# Swapping side chains on a nanobody against a dioxygenase

A tryptophan sits on a surface helix of our target, a phytanoyl-CoA dioxygenase family protein, with alanines and aspartates for neighbours and a pair of arginines in a nearby loop. Our binder is a nanobody modelled against this patch. Every structure and binding outcome here is computed, not measured.

Target: MVTREVALQDYDRDGYTIFRNVLDRELIDEASDHVAWLQAKYPDRLGEDLGTELVARDPFWVRLVGDERLLDVAELFVGPDIALFASHYISKPPFSGMPVLWHQDGAYWPLEPMRVVTLWLAVDEATPENGCLRVIPGSHSENLHELRQRDDIDNVLGSESAVTVNESKAVDLVLSPGDVEVHHPNILHGSDANTSPRRRCGLTIRYIPTSTRITSEEQPFVSALLLRGEPGVNVYQPFPKYVAGEHMSFTGATNLA

Starting nanobody: EVQLVESGGGLVQPGGSLTLSCAASGFTFSNNLMAWYRQAPGKKRELVAAIFTNGGTDYMDSVKGRFTISRDNAKNSVYLQMNSLRAEDTAVYYCARFGSGDDGGQSWGQGTLVTVSS

Modelled complex:
Amino acid sequence: MVTREVALQDYDRDGYTIFRNVLDRELIDEASDHVAWLQAKYPDRLGEDLGTELVARDPFWVRLVGDERLLDVAELFVGPDIALFASHYISKPPFSGMPVLWHQDGAYWPLEPMRVVTLWLAVDEATPENGCLRVIPGSHSENLHELRQRDDIDNVLGSESAVTVNESKAVDLVLSPGDVEVHHPNILHGSDANTSPRRRCGLTIRYIPTSTRITSEEQPFVSALLLRGEPGVNVYQPFPKYVAGEHMSFTGATNLA
Amino acid sequence: EVQLVESGGGLVQPGGSLTLSCAASGFTFSNNLMAWYRQAPGKKRELVAAIFTNGGTDYMDSVKGRFTISRDNAKNSVYLQMNSLRAEDTAVYYCARFGSGDDGGQSWGQGTLVTVSS
């Protein structure tokens, strides 16, 4: 595939790259329904925080992050032995969606070595008007900065990297449903508030090679799932079984009962 | 302006039936998951049933087999058929919507009271 070498070069240079039209419309429509279903099931959770502790109990979520097309993209960066480390939806509601302040993902993660790739799957169209991702290209070559708490403004993470960010270098990542952005754990990134009438939902998916150790005191880690290849150095959660009435119905759900 | 207006509540004897209706306006109904919740006095609001945009349904365990959620996208309406009613089904029932894309967000109706008592 002519794009493998270019994608890896772009990722190495910029700390991110984009794959267009990775998933089909039917699966993305199911993912959009899944977000609504999660909000209905957990109405006290913010759409920006449909979190990783839910993944291992959710057959559709596991089906989604285990889709072979997503794993084929992840394999380019982490090799053939792939585990899920973490995943969450960031669904910014219309008008009131909170910003994600500038940060580096690796500052939050118990991984050794820090070999991880984030796939950001667009469930909704993401544009500057509804709070798309913004990145500082090349910033992944910097060391991880300490976090500082930001209780003074509403924001998704409650914190930011303790570094001055030159926002004039920021690039807005415009994505259509089914597109995937891939980024390095050290890249500085964030997103503006969603003040538009349109929802902006993305699914973050953190894939690791199975040779990367999850160093959390909790074992097996709550979202650790073996998705492809050899299990390596970690222990994993079992795959959830589909239970009608408890879980969202989806194409092929009964095969997972 | 989004509006969700419930109707059909009332007093019914144990074993009886009621049909709740929710008329919706102000959003693209077909792009929204629709749901019924209930709240009994002194209890937390709980999800009773949901119907997805593709027509799939979910029910809480205690109502499964007795209640049926349905939708009519042409009438912008969602229904809850409640059969074999029990005293523990007594609650205020709320219609809710959970949207995606251009009609994202959530909204709640004012509720309709269902009382199951002899």

Numbering is sequential along each chain and follows no antibody scheme. At the start, binder L33 and F52 rest against the target's tryptophan, W37, while binder F98 lies along the same helix and the rest of CDR3 extends toward target R198 and R199. Each mutant is built on the current lead, the best design so far, and compared with it.

## G56T + F98Y

Would G56T + F98Y be expected to bind less well than the starting design?

Prediction: Yes, less well.

Binder position 56, in CDR2, only grazes target S249 either way. In CDR3, Y98 covers target A36, Q39 and A40 as the phenylalanine did, despite its added hydroxyl. Elsewhere, binder T53 loses its hydrogen bond to target D33, which may contribute, though neither swap can be singled out.

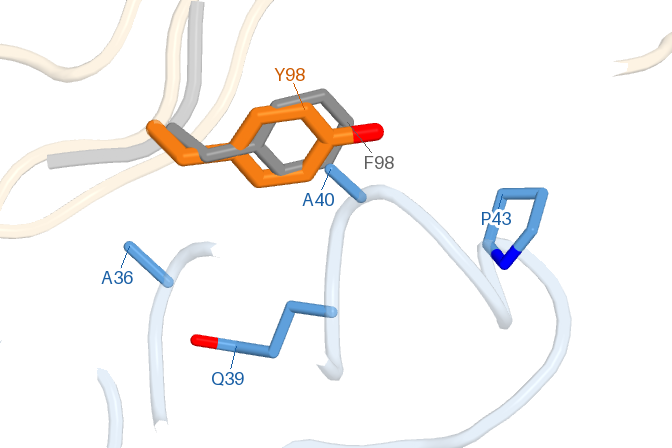
F98Y beside target A36, Q39 and A40, with the old side chain gray, the new one orange and target residues blue. Dashes in these pictures mark polar contacts in a single prediction; the text follows the consensus of the predictions, so the two can differ.

## D58K + S100A

Claim: D58K + S100A and the current lead are modelled to bind about equally. True or false?

Prediction: False; the mutant binds far worse.

Binder D58, in CDR2, hydrogen-bonds to target W37, as CDR3's S100 does to target S32. Lysine reverses a charge and alanine removes a hydroxyl, plausibly breaking those bonds. The mutant cannot be placed reliably, so its contacts are unknown.

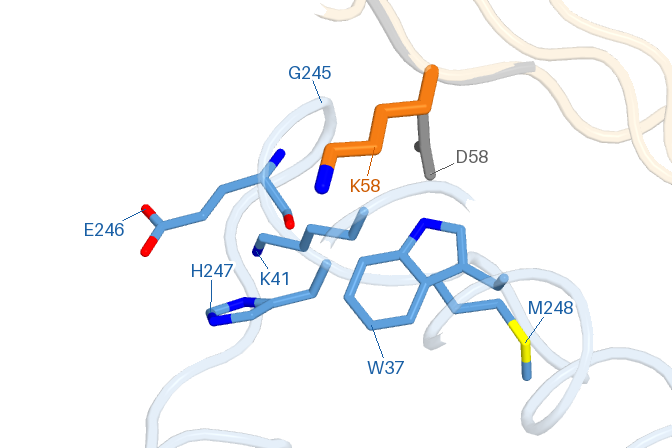
D58K overlaid on the lead's pose, near target W37, K41 and E246.

## L33H + F52K

What would you expect L33H + F52K to do to binding, if anything?

Prediction: Probably weaken it severely.

In the lead, CDR1's L33 presses on target A36 and W37, and CDR2's F52 on target W37 and M248. No trustworthy pose emerges for the mutant. Polar and charged replacements seem poorly suited to this greasy patch.

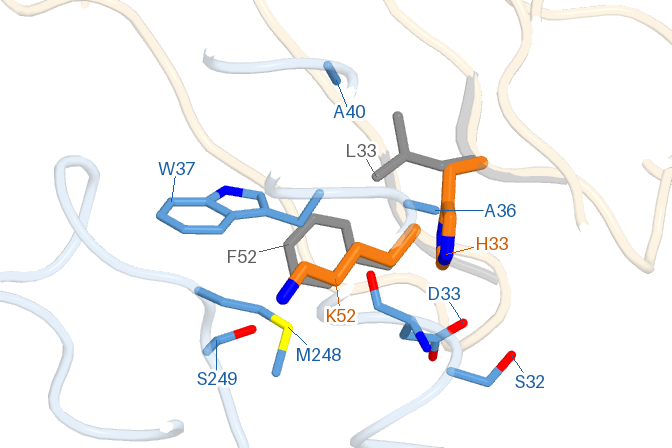
L33H + F52K overlaid on the lead's pose, by target A36, W37 and M248.

## D102N + G104V

So if we introduce D102N + G104V, does predicted binding go down?

Prediction: Yes, it drops sharply.

Both swaps are in CDR3, where D102 leans on target R198 and G104 skims target P94 and R199. The mutant finds no convincing binding position. Valine may restrict a loop that needs glycine's flexibility, but this pair cannot separate that from the lost charge.

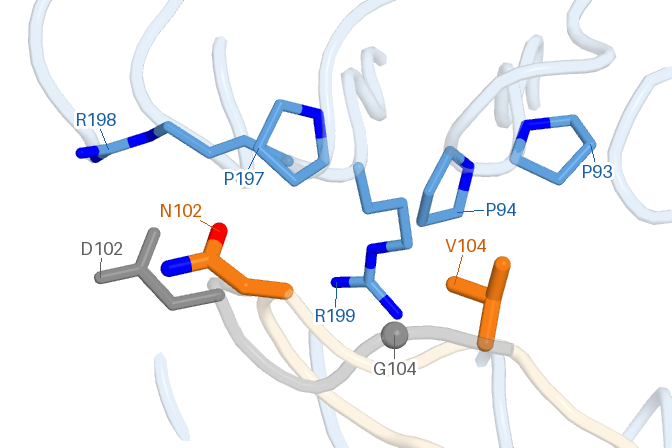
D102N + G104V with target P94, R198 and R199.

## S100T + D102N

Should we expect S100T + D102N to bind less well than the current lead?

Prediction: No, it binds better, and becomes the current lead.

Binder T100, with its extra methyl group, nestles against target S32 where serine made a hydrogen bond. Binder N102 rests on target R198 as aspartate did. These contacts don't clearly explain the gain, but D102N is evidently tolerable here, which casts suspicion on G104V in the previous mutant.

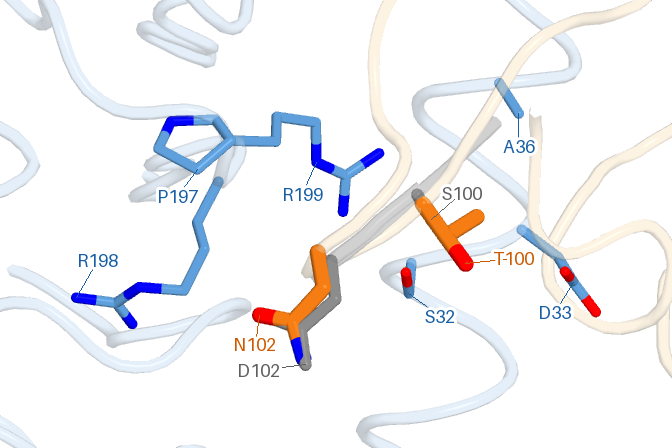
S100T + D102N with target S32, D33 and R198.

## F52Y + F98K

True or false: F52Y + F98K leaves predicted binding about the same?

Prediction: False; it becomes much weaker.

The lead's F52 contacts target D33, W37 and M248, while its F98 covers target A36, Q39 and A40. The mutant has no dependable pose. Burying a new hydroxyl could be costly, as could trading a ring for a charge over the alanines.

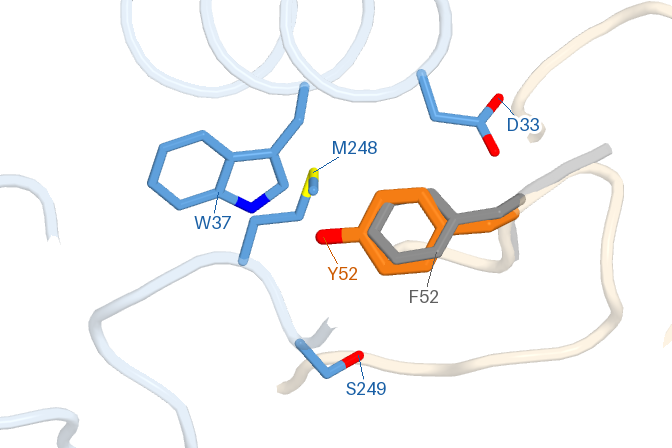
F52Y among target D33, W37 and M248.

## T28I + G56S

What effect, if any, would you expect from T28I + G56S?

Prediction: Probably stronger binding, and both swaps join the current lead.

Neither position 28 in CDR1 nor 56 in CDR2 touches the target consistently, before or after. Yet binder N102 gains hydrogen bonds to target R198 and the backbones of E125 and R199, while binder T53 loses its bond to target D33. The benefit is presumably indirect, and the contacts don't reveal how it arises.

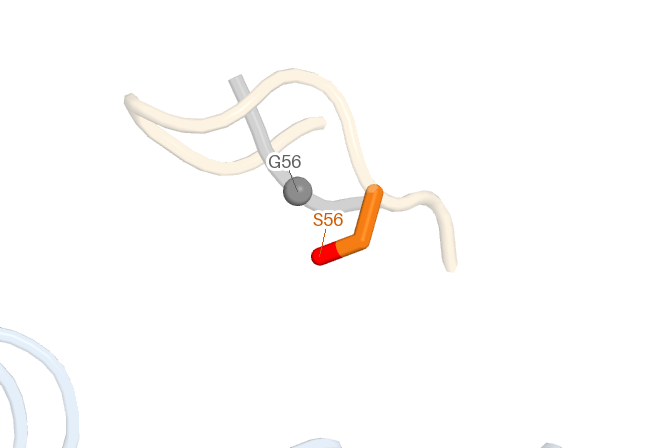
G56S, with no target residue near enough to draw.

## D58Y + G101K + N102G

If we make D58Y + G101K + N102G, does modelled binding fall?

Prediction: No, it goes up, and all three swaps carry forward.

Binder D58 by now only brushes the target, whereas Y58 lays its ring against target W37 and E246. Binder K101 keeps glycine's backbone hydrogen bond to target S32, loses the one to R199, and adds packing and a salt bridge with target D29.

Binder G102 gives up asparagine's side-chain contacts but retains the backbone bond with target R199 and adds one to target D124. Elsewhere, binder L47 meets target W37, binder T53 regains target D33, and binder W108 leaves target P43. Aromatic packing, charge pairing and a more pliable loop could each help.

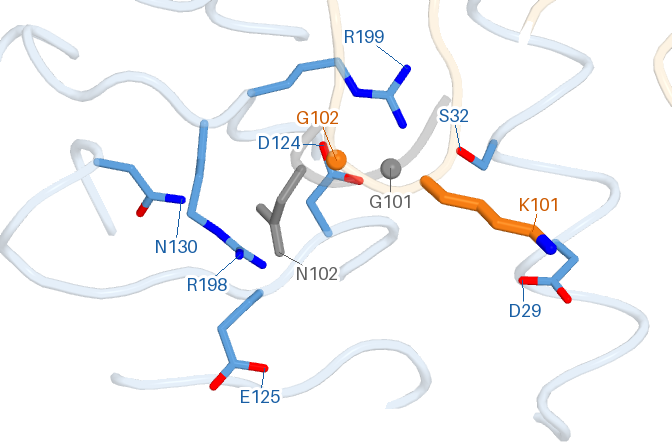
G101K + N102G with target D29, S32, D124 and R199.

## G99S + T100K + G105E

Is G99S + T100K + G105E expected to bind less well than the current lead?

Prediction: Yes, less well.

Within CDR3, K100 keeps threonine's packing on target S32 and D33 and adds salt bridges to target D29 and D33. The backbones of binder S99 and K100 now bond to target R199, while E105, like glycine, hardly reaches target P94.

However, binder K101 loses its packing on target D29 and its bond to S32, and binder T53 loses target D33. The new lysine may compete for partners already in use.

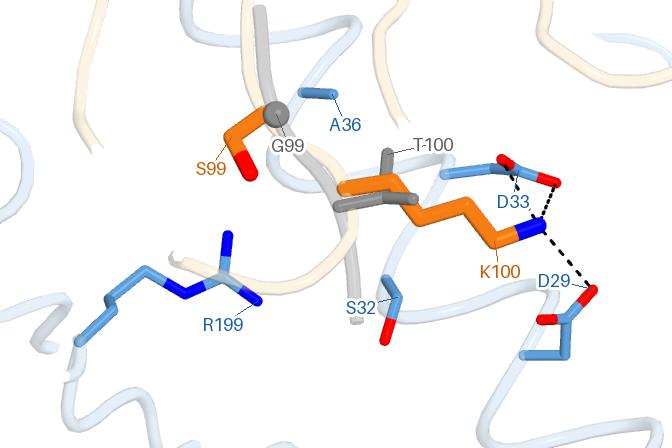
G99S + T100K with target D29, D33 and R199.

## L33I + G102Y

Claim: L33I + G102Y matches the current lead in predicted binding. True or false?

Prediction: False; it binds far worse.

Binder I33 preserves leucine's contacts with target A36 and W37. Binder Y102 loses glycine's backbone bonds to target D124 and R199 and merely skirts target P197 through R199. That makes the tyrosine the likelier cause, though it isn't tested alone.

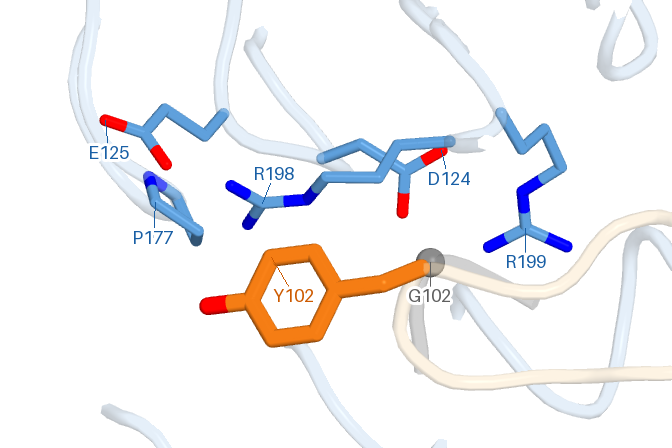
G102Y near target D124, R198 and R199.

## G102L + G104S

How would you expect G102L + G104S to change binding, if at all?

Prediction: Probably weaken it greatly.

Binder L102 holds no lasting contact, so the bonds to target D124 and R199 vanish again, and binder T100 slips off target S32. Binder S104 settles against target R199 and framework R45 pairs with target D44, but these additions apparently cannot compensate.

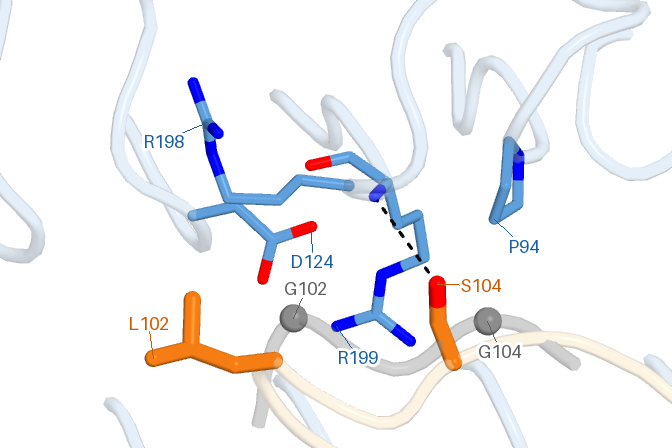
G102L + G104S with target P94, D124 and R199.

## T57V + G104V + Q106L

So with T57V + G104V + Q106L, does computed binding go down?

Prediction: Yes, steeply.

The lead's contacts here are faint: CDR2's T57 with target G245, and CDR3's G104 with target P94 and R199 and Q106 with target Q39. The valines remain marginal, L106 loses touch, and the nanobody shifts its pose. G104V recurring in a large loss hints that loop shape matters.

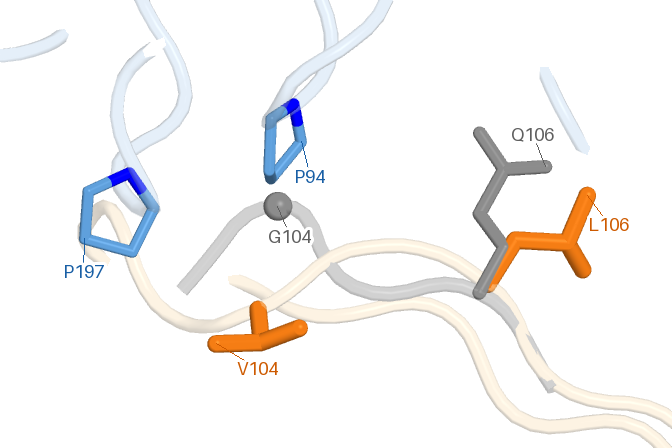
G104V + Q106L near target P94 and P197, with the old binder overlaid on the new pose.

## Y58I + G104W + G105I

Would Y58I + G104W + G105I be predicted to bind less well than the current lead?

Prediction: Yes, far less well.

Binder I58 keeps target W37 but exchanges target E246 for G245 and H247. Where the glycines made little contact, binder W104 lies against target Q39 and R199, and binder I105 against target P94. Added packing doesn't explain a loss; strain in CDR3 or removal of the tyrosine ring might.

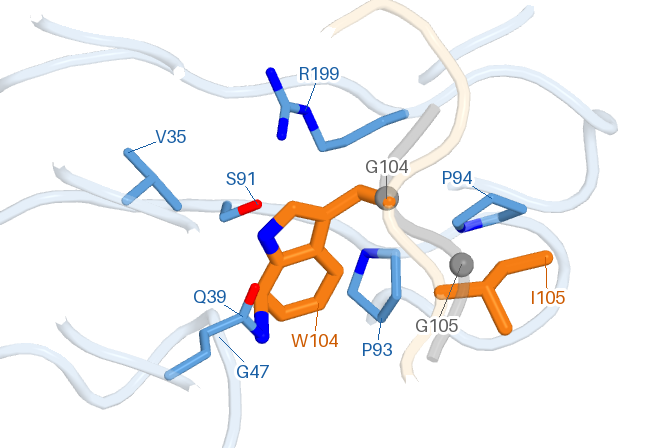
G104W + G105I with target Q39, P94 and R199.

## A50M + G102W

True or false: A50M + G102W and the current lead are expected to bind about equally?

Prediction: False; the mutant binds much worse.

In CDR2, M50 presses on target W37 and A40, where alanine scarcely reached W37. Binder L47 and Y58 both lose that tryptophan, suggesting crowding. Binder W102 forfeits the backbone bonds to target D124 and R199, as tyrosine and leucine did.

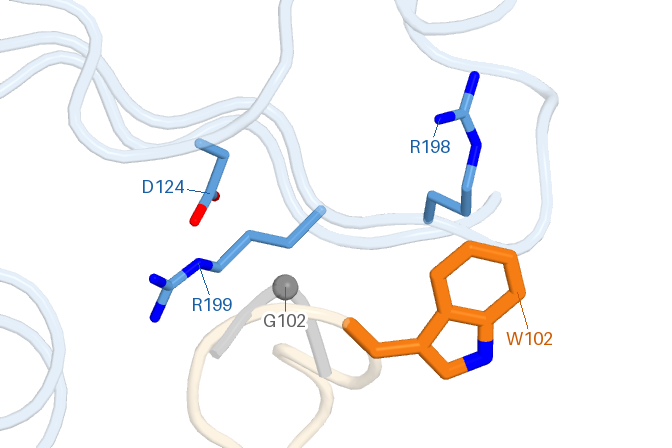
G102W beside target D124, R198 and R199.

## What this target wants from a binder

The best design carries T28I + G56S + D58Y + S100T + G101K + D102G, with position 102 passing through asparagine on the way. It is predicted to bind far better than the start, through a confidently modelled interface.

Final nanobody: EVQLVESGGGLVQPGGSLTLSCAASGFIFSNNLMAWYRQAPGKKRELVAAIFTNGSTYYMDSVKGRFTISRDNAKNSVYLQMNSLRAEDTAVYYCARFGTKGDGGQSWGQGTLVTVSS

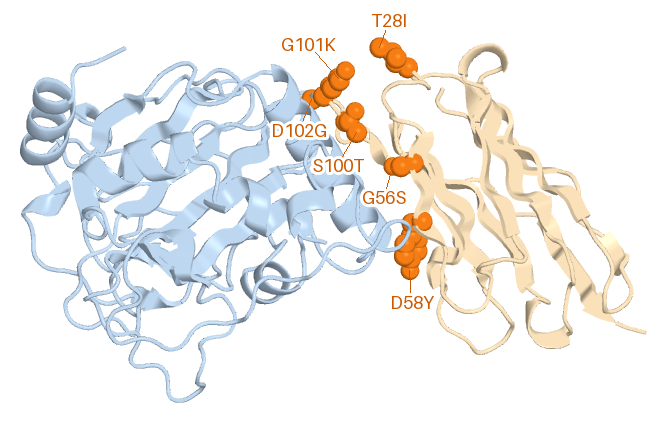
The final complex, with the target pale blue, the binder pale orange and side chains that differ from the start as orange spheres.

The predictions favor hydrophobic and aromatic side chains along the target helix: binder L33, L47, F52 and Y58 around target W37, and binder F98 over target A36, Q39 and A40. Framework Y37 adds a hydrogen bond to the backbone of target A40.

Toward the helix's acidic end, they favor threonines and a well-placed positive charge: binder T53 bonded to target D33, T100 against target S32 and D33, and K101 paired with target D29. Beside target D124 and R199, they favor glycine at binder position 102, bonding through its backbone.

They disfavor bulky residues at binder 102, replacing G104, and making 33, 52 or 98 more polar. Since swaps always come in groups here, these preferences are inferred from patterns. Extra salt bridges or packing are no guarantee of better predicted binding, especially when existing contacts are displaced.